Edits to a minibinder against a ricin B lectin domain protein

Target, a ricin B lectin domain-containing protein from Hydnomerulius pinastri MD-312, possibly one domain of it: MSVTIPTGTYLIKNANDGSYMTVANTGGAGIAVTLDYGTNTSGEIWNVTPTANGGYTIQNYGNGYFLTPSGTGVTTEDANHTWLIPTNSQIVYTFSIQDASSVANGLGMDSQTTGTPVLYEALSNNDNRQCWYFLAKEPVGA

Starting binder, 78 residues: SIDDYSDEELVAIIRAIMEAQGFTIGGPPPDTPVRIPLDPDDDDVALLVPADSFASAETEEEYLRTLEPVMRQVRALR

The predicted pose of the binder on its target:
């Protein structure tokens, strides 16, 4: 059963090691998305907005660009990209992040620790590296 | 802080939060995830708990069993 994620701002935390999706440099399009331990920066915060047909856009709060597949990783780009965010039963209260344009593929962490790129890879329902918490985050100064 | 609360107190707080967001024993689950603050005294960051995690709880005892894993996960994420 799919569950709707409300429009809002989120930290996206990998359940495997507790690291967060982030963009270290908030300038320009084309910046690689990596995993890092919480740095309390706007580059760790993501606007998640439902689209038609149960998908979502995921937009970096810090740089305003959209999470998008790029080779074996992901970048933030001008054009939006649609993701599916279904529940993932491998780890309670987590979600997969699945490419709505290529449903066999999704996002996971590398087997290495922090500072590594987020991987765009074949989706697996039994892989902790592909389980993500969406933690609702209130940005300061609204 | 979460460390100021017993397990029973935290379960009671989470229960109140779920009921405020539309959960009822024996009722349909809400169609949006429940937002559970990681710190009951500070709603800066909240865990999204998918509604299907609550399985159709029909009794008080079943309902309390669904809340214990949520409480444990809230503690683990802090």
């Amino acid at each position: 059963m799919s569950v709707t994620i409300p429009t809002g701002t989120y930290l996206i935390k990998n359940a495997n090691d507790g690291s967060y999706m982030t963009v270290a440099n908030t300038g320009g399009a084309g910046i690689a998305v990596t995993l890092d331990y919480g740095t309390n920066t706007s580059g760790e915060i993501w606007n998640v907005t439902p689209t038609a047909n149960g998908g979502y856009t995921i937009q970096n709060y810090g740089n305003g660009y959209f999470l998008t597949p790029s080779g074996t990783g992901v970048t933030t780009e001008d054009a939006n990209h649609t993701w599916l965010i279904p529940t993932n039963s491998q780890i309670v209260y987590t979600f997969s992040i699945q490419d709505a344009s290529s449903v066999a593929n999704g996002l996971g962490m590398d087997s290495q620790t922090t500072g590594t790129p987020v991987l765009y890879e074949a989706l697996s329902n039994n892989d902790n590296r592909q389980c993500w918490y969406f933690l609702a985050k209130e940005p300061v100064g609204a | 802080s979460i460390d100021d609360y017993s397990d029973e107190e935290l379960v009671a707080i989470i229960r109140a939060i779920m009921e405020a967001q539309g959960f009822t024993i024996g009722g349909p689950p809400p169609d949006t995830p429940v937002r559970i603050p990681l710190d009951p005294d500070d709603d800066d960051v909240a865990l999204l708990v998918p509604a299907d995690s609550f399985a159709s709880a029909e009794t008080e005892e079943e309902y309390l069993r669904t809340l214990e894993p949520v409480m444990r996960q809230v503690r683990a994420l802090r």

The site comprised the target's strand residues Tyr10, Leu11, Lys13 and Tyr133 to Lys137, with loops around Pro6, Tyr93 and Glu138. The binder's second strand lay alongside target Ala136, and its second helix faced target Tyr93 and Tyr133. Nothing here was measured: every structure and outcome was a prediction. Each step was compared with the parent, the best design up to that point.

Step 1. For the V70T variant, predicted affinity stayed about level, and the parent was kept. In the binder's second helix, Val70 had rested against target Tyr93; the similarly sized threonine hydrogen-bonded to it instead. Polar and nonpolar contact appeared to serve about equally here.

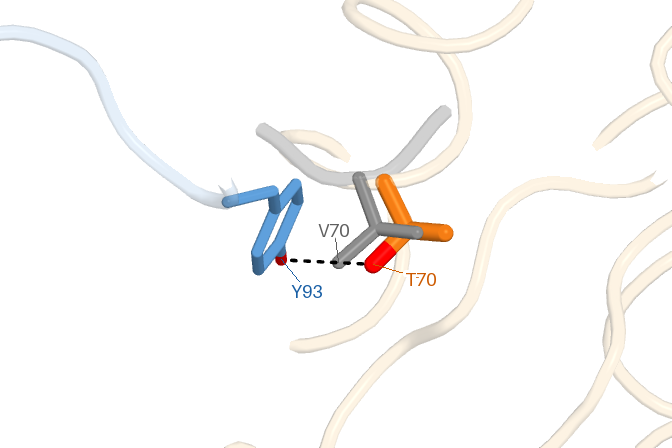
V70T beside target Tyr93, with the old side chain gray, the new one orange and target residues blue. In every panel, a dashed line is a polar contact in that particular model; some don't hold up in repeat predictions, and the text doesn't count them.

Step 2. Carrying A46S, the binder was predicted to bind better, and it became the parent. This second-strand position made a backbone hydrogen bond to target Ala136 both before and after, so the contacts did not explain the gain. Serine generally suits strands somewhat better than alanine, which may have helped.

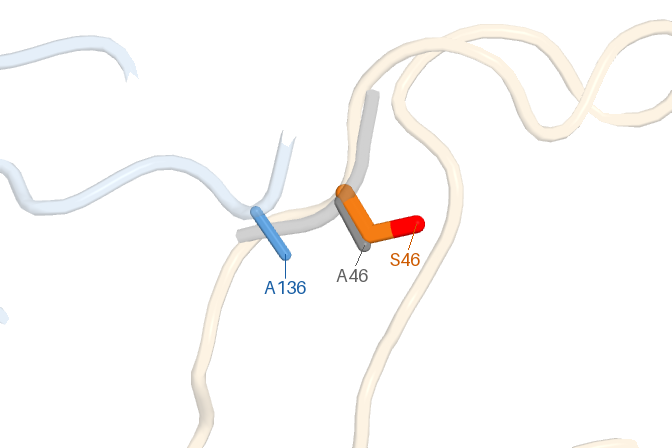
A46S with target Ala136.

Step 3. Once Q73T was introduced, the modelled interaction strengthened, and the edit was carried forward. Gln73, in the binder's second helix, had packed against target Tyr93 and Tyr133 and hydrogen-bonded to the latter. Threonine gave up the bond but touched both rings, and binder Val70 gained contact with Tyr93. A compact side chain may have let the helix settle against the tyrosines.

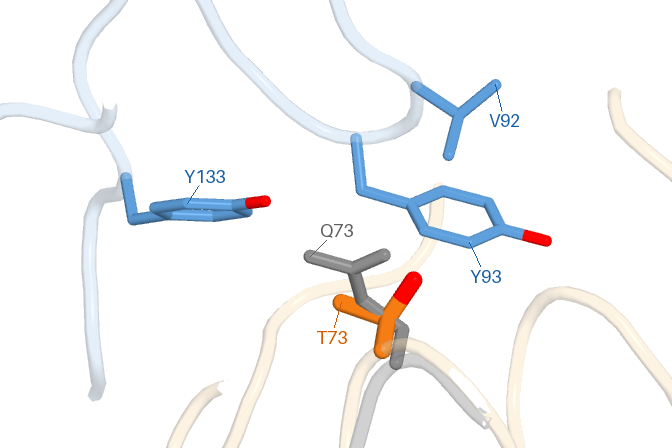
Q73T with target Val92, Tyr93 and Tyr133.

Step 4. With D52W, predicted affinity was essentially unchanged, and the edit was dropped. The binder's loop residue Asp52 had only grazed target Met1 and Val3. Tryptophan lay against target Thr87, but the larger surface brought no evident benefit.

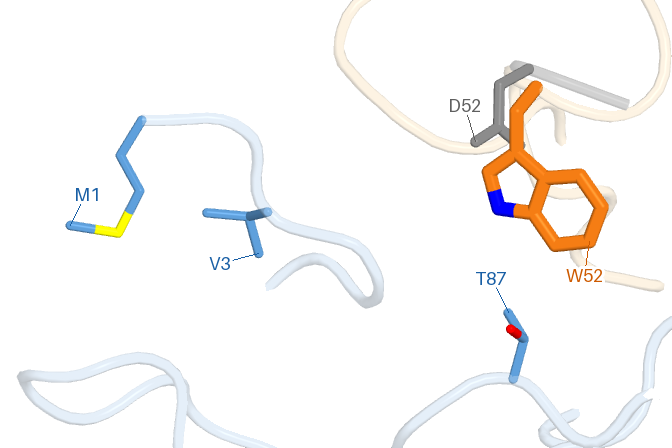
D52W with target Met1, Val3 and Thr87.

Step 5. The L47A binder was predicted to bind worse than the parent and was discarded. Leu47 had reached from the binder's second strand to target Tyr93 and Tyr133, whereas alanine merely brushed target Phe134 and Leu135. Binder Thr73 also lost Tyr133. New contacts from binder Leu48 and Pro50 did not compensate, suggesting that the tyrosines needed leucine's hydrophobic bulk.

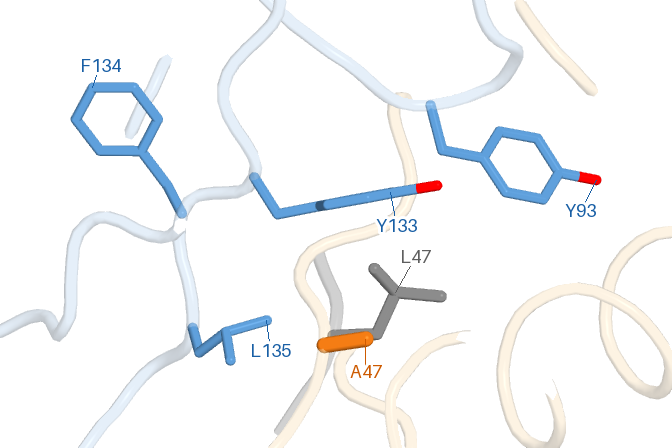
L47A with target Tyr93, Tyr133, Phe134 and Leu135.

Step 6. After P33G, the modelled interaction persisted much as before, so the parent stood. The binder's loop proline had covered target Thr4 and Pro6; glycine made no lasting contact. Binder Leu48 shifted from target Tyr10 to Pro6, and binder Pro50 from target Val3 to Thr87 and Phe95, perhaps offsetting the loss.

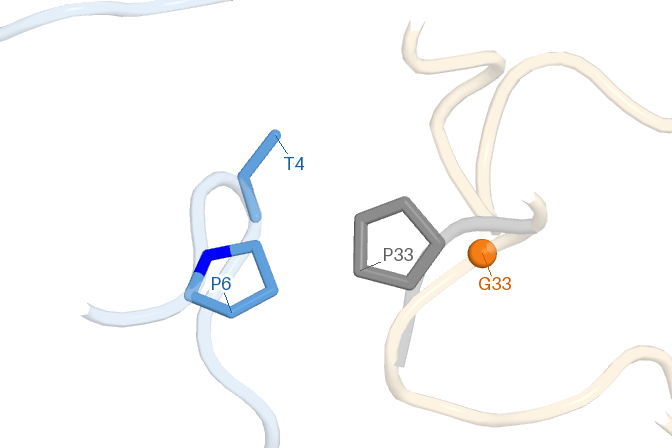
P33G with target Thr4 and Pro6.

Step 7. For T73Y, predicted affinity fell sharply, and threonine was retained. Binder Thr73 had touched both target Tyr93 and Tyr133; tyrosine kept Tyr93 but exchanged Tyr133 for Val92. The ring was probably too large for the space threonine had occupied.

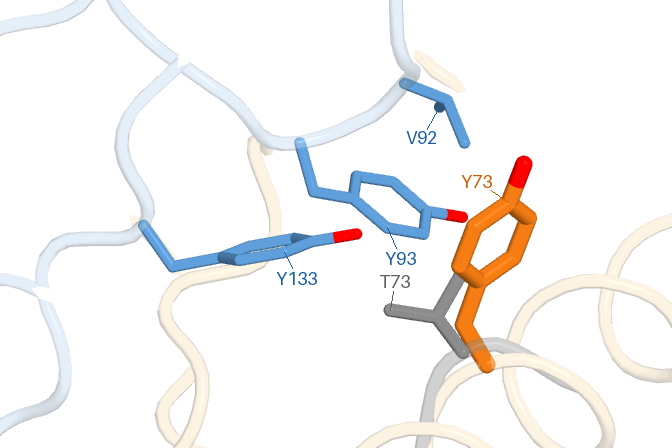
T73Y with target Val92, Tyr93 and Tyr133.

Step 8. Carrying S53Q, the binder was expected to bind like the parent, which remained in place. Ser53, in a binder loop, had scarcely reached target Tyr93. The longer glutamine packed against it and formed a hydrogen bond, but as in step 1, a new bond to this tyrosine gave no clear advantage.

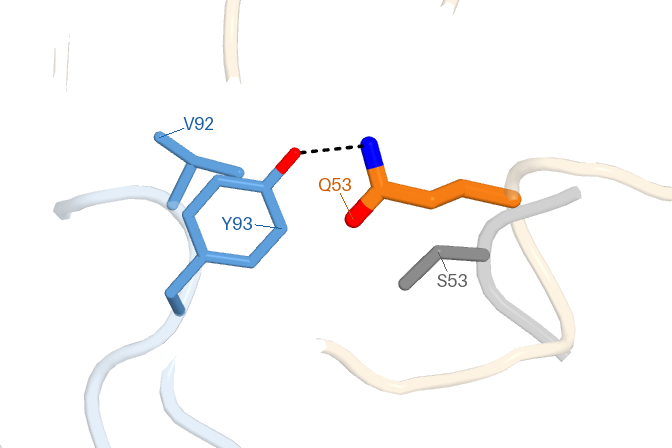
S53Q with target Val92 and Tyr93.

Step 9. Once R35Y, D44T, L48M and T73P were introduced together, the modelled interaction weakened, and none was kept. In the binder's strands, Tyr35 packed against target Ala136, which arginine had only skimmed, and Met48 extended leucine's contact with target Tyr10 to Ile5, Pro6, Phe95 and Phe134. Binder Thr44 kept the loop's backbone bond to target Glu138 but lost the salt bridge to Lys137. Binder Pro73 left both target tyrosines, the binder shifted, and its Val70 and Leu77 lost their contacts. The missing charge and a helix-disrupting proline were plausible causes, though neither was isolated.

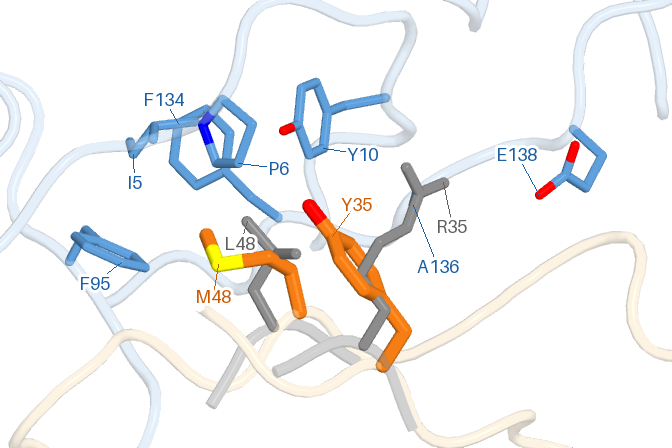
L48M and R35Y with target Ile5, Pro6, Tyr10, Phe95, Phe134, Ala136 and Glu138.

Step 10. The D52E variant held level in predicted affinity and was not adopted. Like aspartate, glutamate in this binder loop only grazed target Met1 and Val3, now also brushing Ser2 and Thr87. Lengthening the acid apparently found it no useful partner.

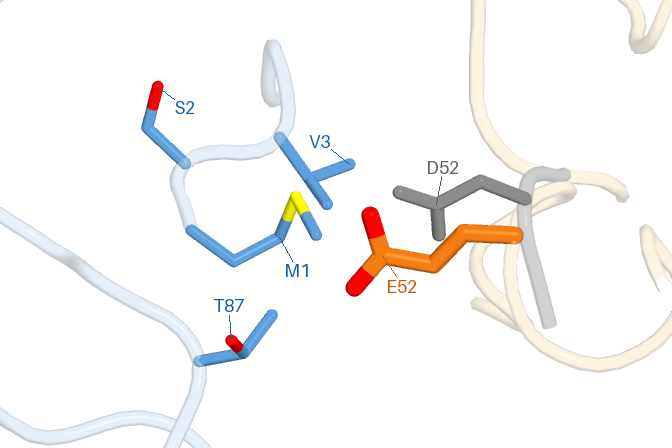
D52E with target Met1, Ser2, Val3 and Thr87.

Step 11. With S46A, E62D, P69R and L77A, the binder was predicted to bind worse, and the set was dropped. Binder Ala46 kept the backbone bond to target Ala136 but undid the favorable edit of step 2. In the binder's second helix, position 62 stayed off the target, and Arg69 met target Val92 where proline had grazed Tyr93. Binder Ala77 still touched target Tyr133 but replaced leucine's packing against Lys13 with a backbone hydrogen bond. The reversion and the smaller side chain at 77 could both have contributed.

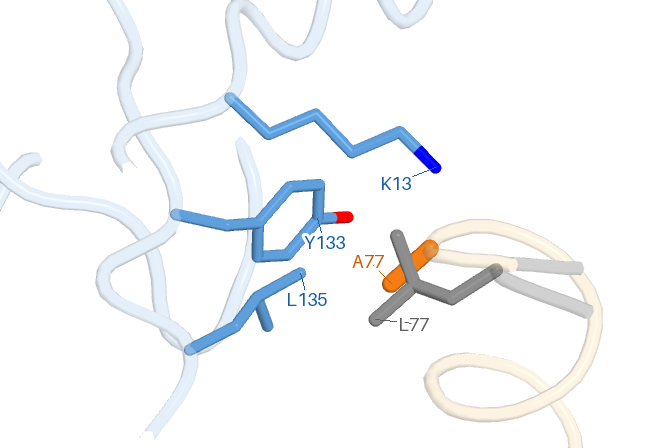
L77A with target Lys13, Tyr133 and Leu135.

Step 12. P29L left the modelled interaction about the same, and the parent was kept. Neither proline nor leucine in this binder loop held any steady contact with the target, consistent with the neutral result.

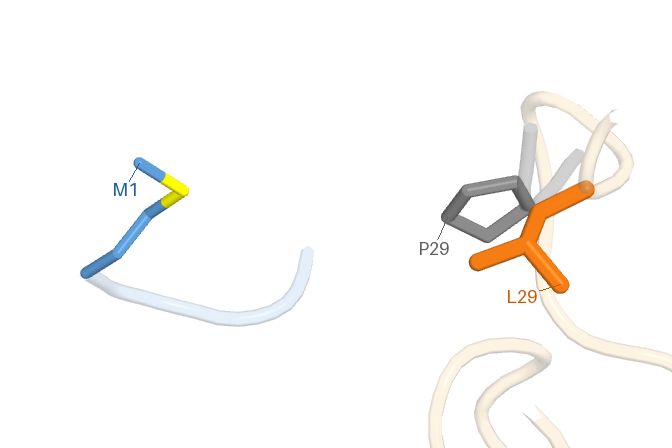
P29L with target Met1.

Step 13. For the variant combining F23A, T32Q, D43P and D52W, predicted affinity rose, and it became the parent. All were in binder loops. Positions 23 and 32 stayed clear of the target, and 43 still only grazed target Glu138. Binder Trp52 lay against target Met1 and Val3, a better match for those nonpolar side chains than aspartate. Yet D52W alone had been neutral, so the gain could not be assigned to any single edit.

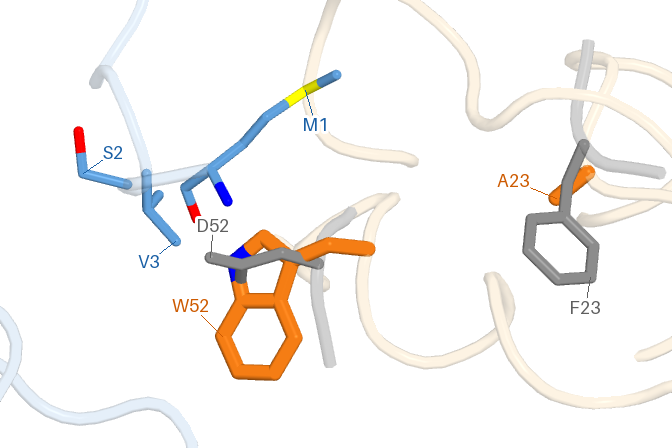
D52W and F23A with target Met1, Ser2 and Val3.

Step 14. Carrying S46G, the binder was predicted to bind far worse, so serine stayed. The backbone bond to target Ala136 survived, and binder Arg35 gained contact with that residue, but binder Leu47 lost target Tyr133. Glycine's flexibility may have loosened the strand, which would fit the predicted order of serine, then alanine, then glycine.

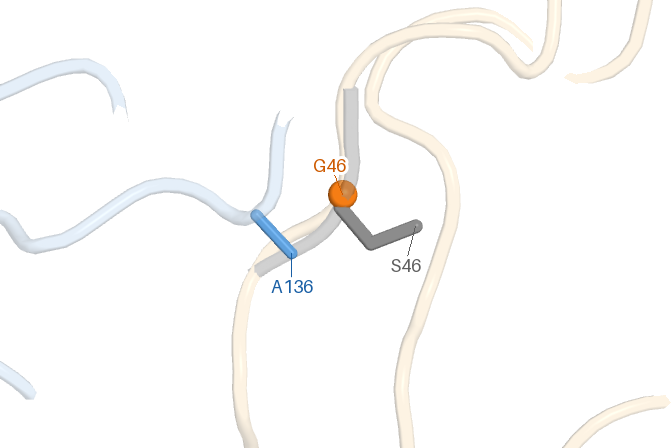
S46G with target Ala136.

Step 15. Once F54Y was introduced, the modelled interaction strengthened, giving a new parent. Neither ring in this binder loop held contact with the target. Elsewhere, binder Gln32 gained target Pro6, Arg35 gained Ala136 and Trp52 gained Tyr93, while binder Leu47 lost target Tyr133 and Val49 lost Tyr93. The effect seemed indirect, and these mixed changes did not clearly explain it.

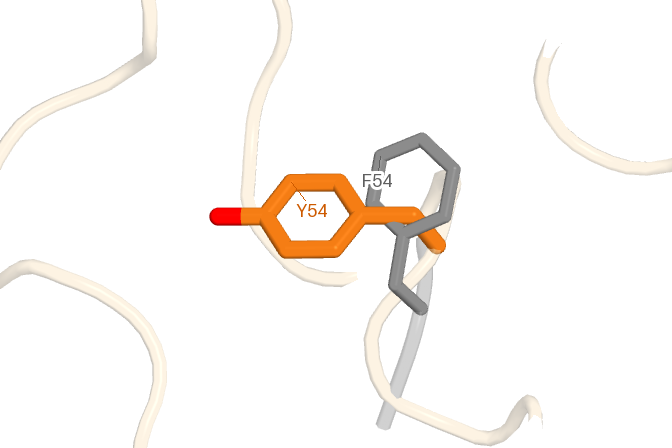
F54Y, with no target residue close enough to be drawn.

Step 16. With R35Q, L47R, L48V and T66I, predicted affinity fell steeply, and the set was discarded. In the parent, binder Arg35, Leu47 and Leu48 had packed against target Ala136, Tyr93 and Tyr10 respectively, and helix residue Thr66 had grazed Tyr93. The variant could not be placed reliably on the target, so its contacts were unknown. Putting a charge at hydrophobic position 47 was a possible cause, but was not tested alone.

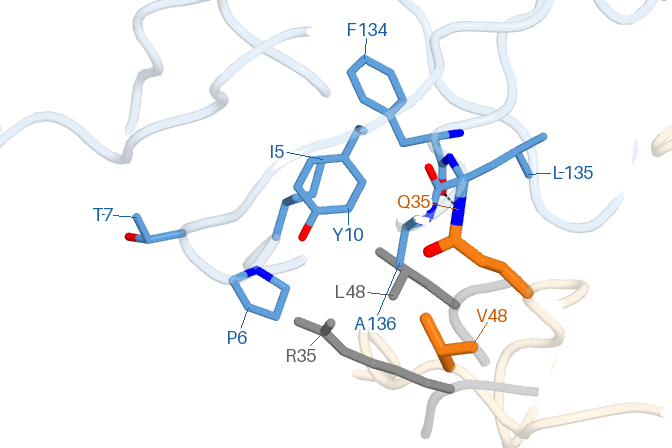
L48V and R35Q with target Ile5, Pro6, Thr7, Tyr10, Phe134, Leu135 and Ala136.

The best design came from step 15 and carried F23A, T32Q, D43P, A46S, D52W, F54Y and Q73T. It was predicted to bind far better than the start, with a confidently modelled interface.

Final binder: SIDDYSDEELVAIIRAIMEAQGATIGGPPPDQPVRIPLDPDDPDVSLLVPAWSYASAETEEEYLRTLEPVMRTVRALR

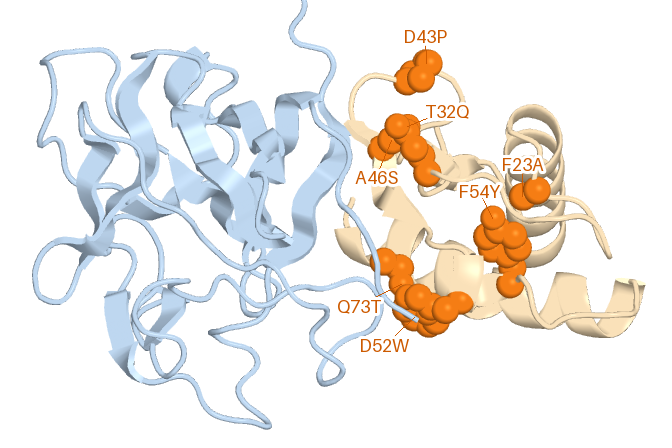
The final complex, with the target pale blue, the binder pale orange and side chains that differ from the start as orange spheres.

For this target, the predictions favored a binder strand paired with target Ala136, with serine at binder position 46 and hydrophobic neighbors: Val45 against target Leu11 and Leu135, Leu47 against Tyr93, and Leu48 against Tyr10. They favored compact Thr73 against target Tyr93 and Tyr133, and Tyr54 away from the interface. The best design also kept acidic Asp44 at target Lys137 and nonpolar Leu77 at Lys13 and Tyr133, though these were changed only alongside other edits. Binder positions 29, 33, 52, 53 and 70 tolerated the substitutions tried. The predictions argued against glycine at 46, shrinking Leu47 to alanine and placing tyrosine at 73, and showed no clear benefit from simply adding hydrogen bonds to target Tyr93.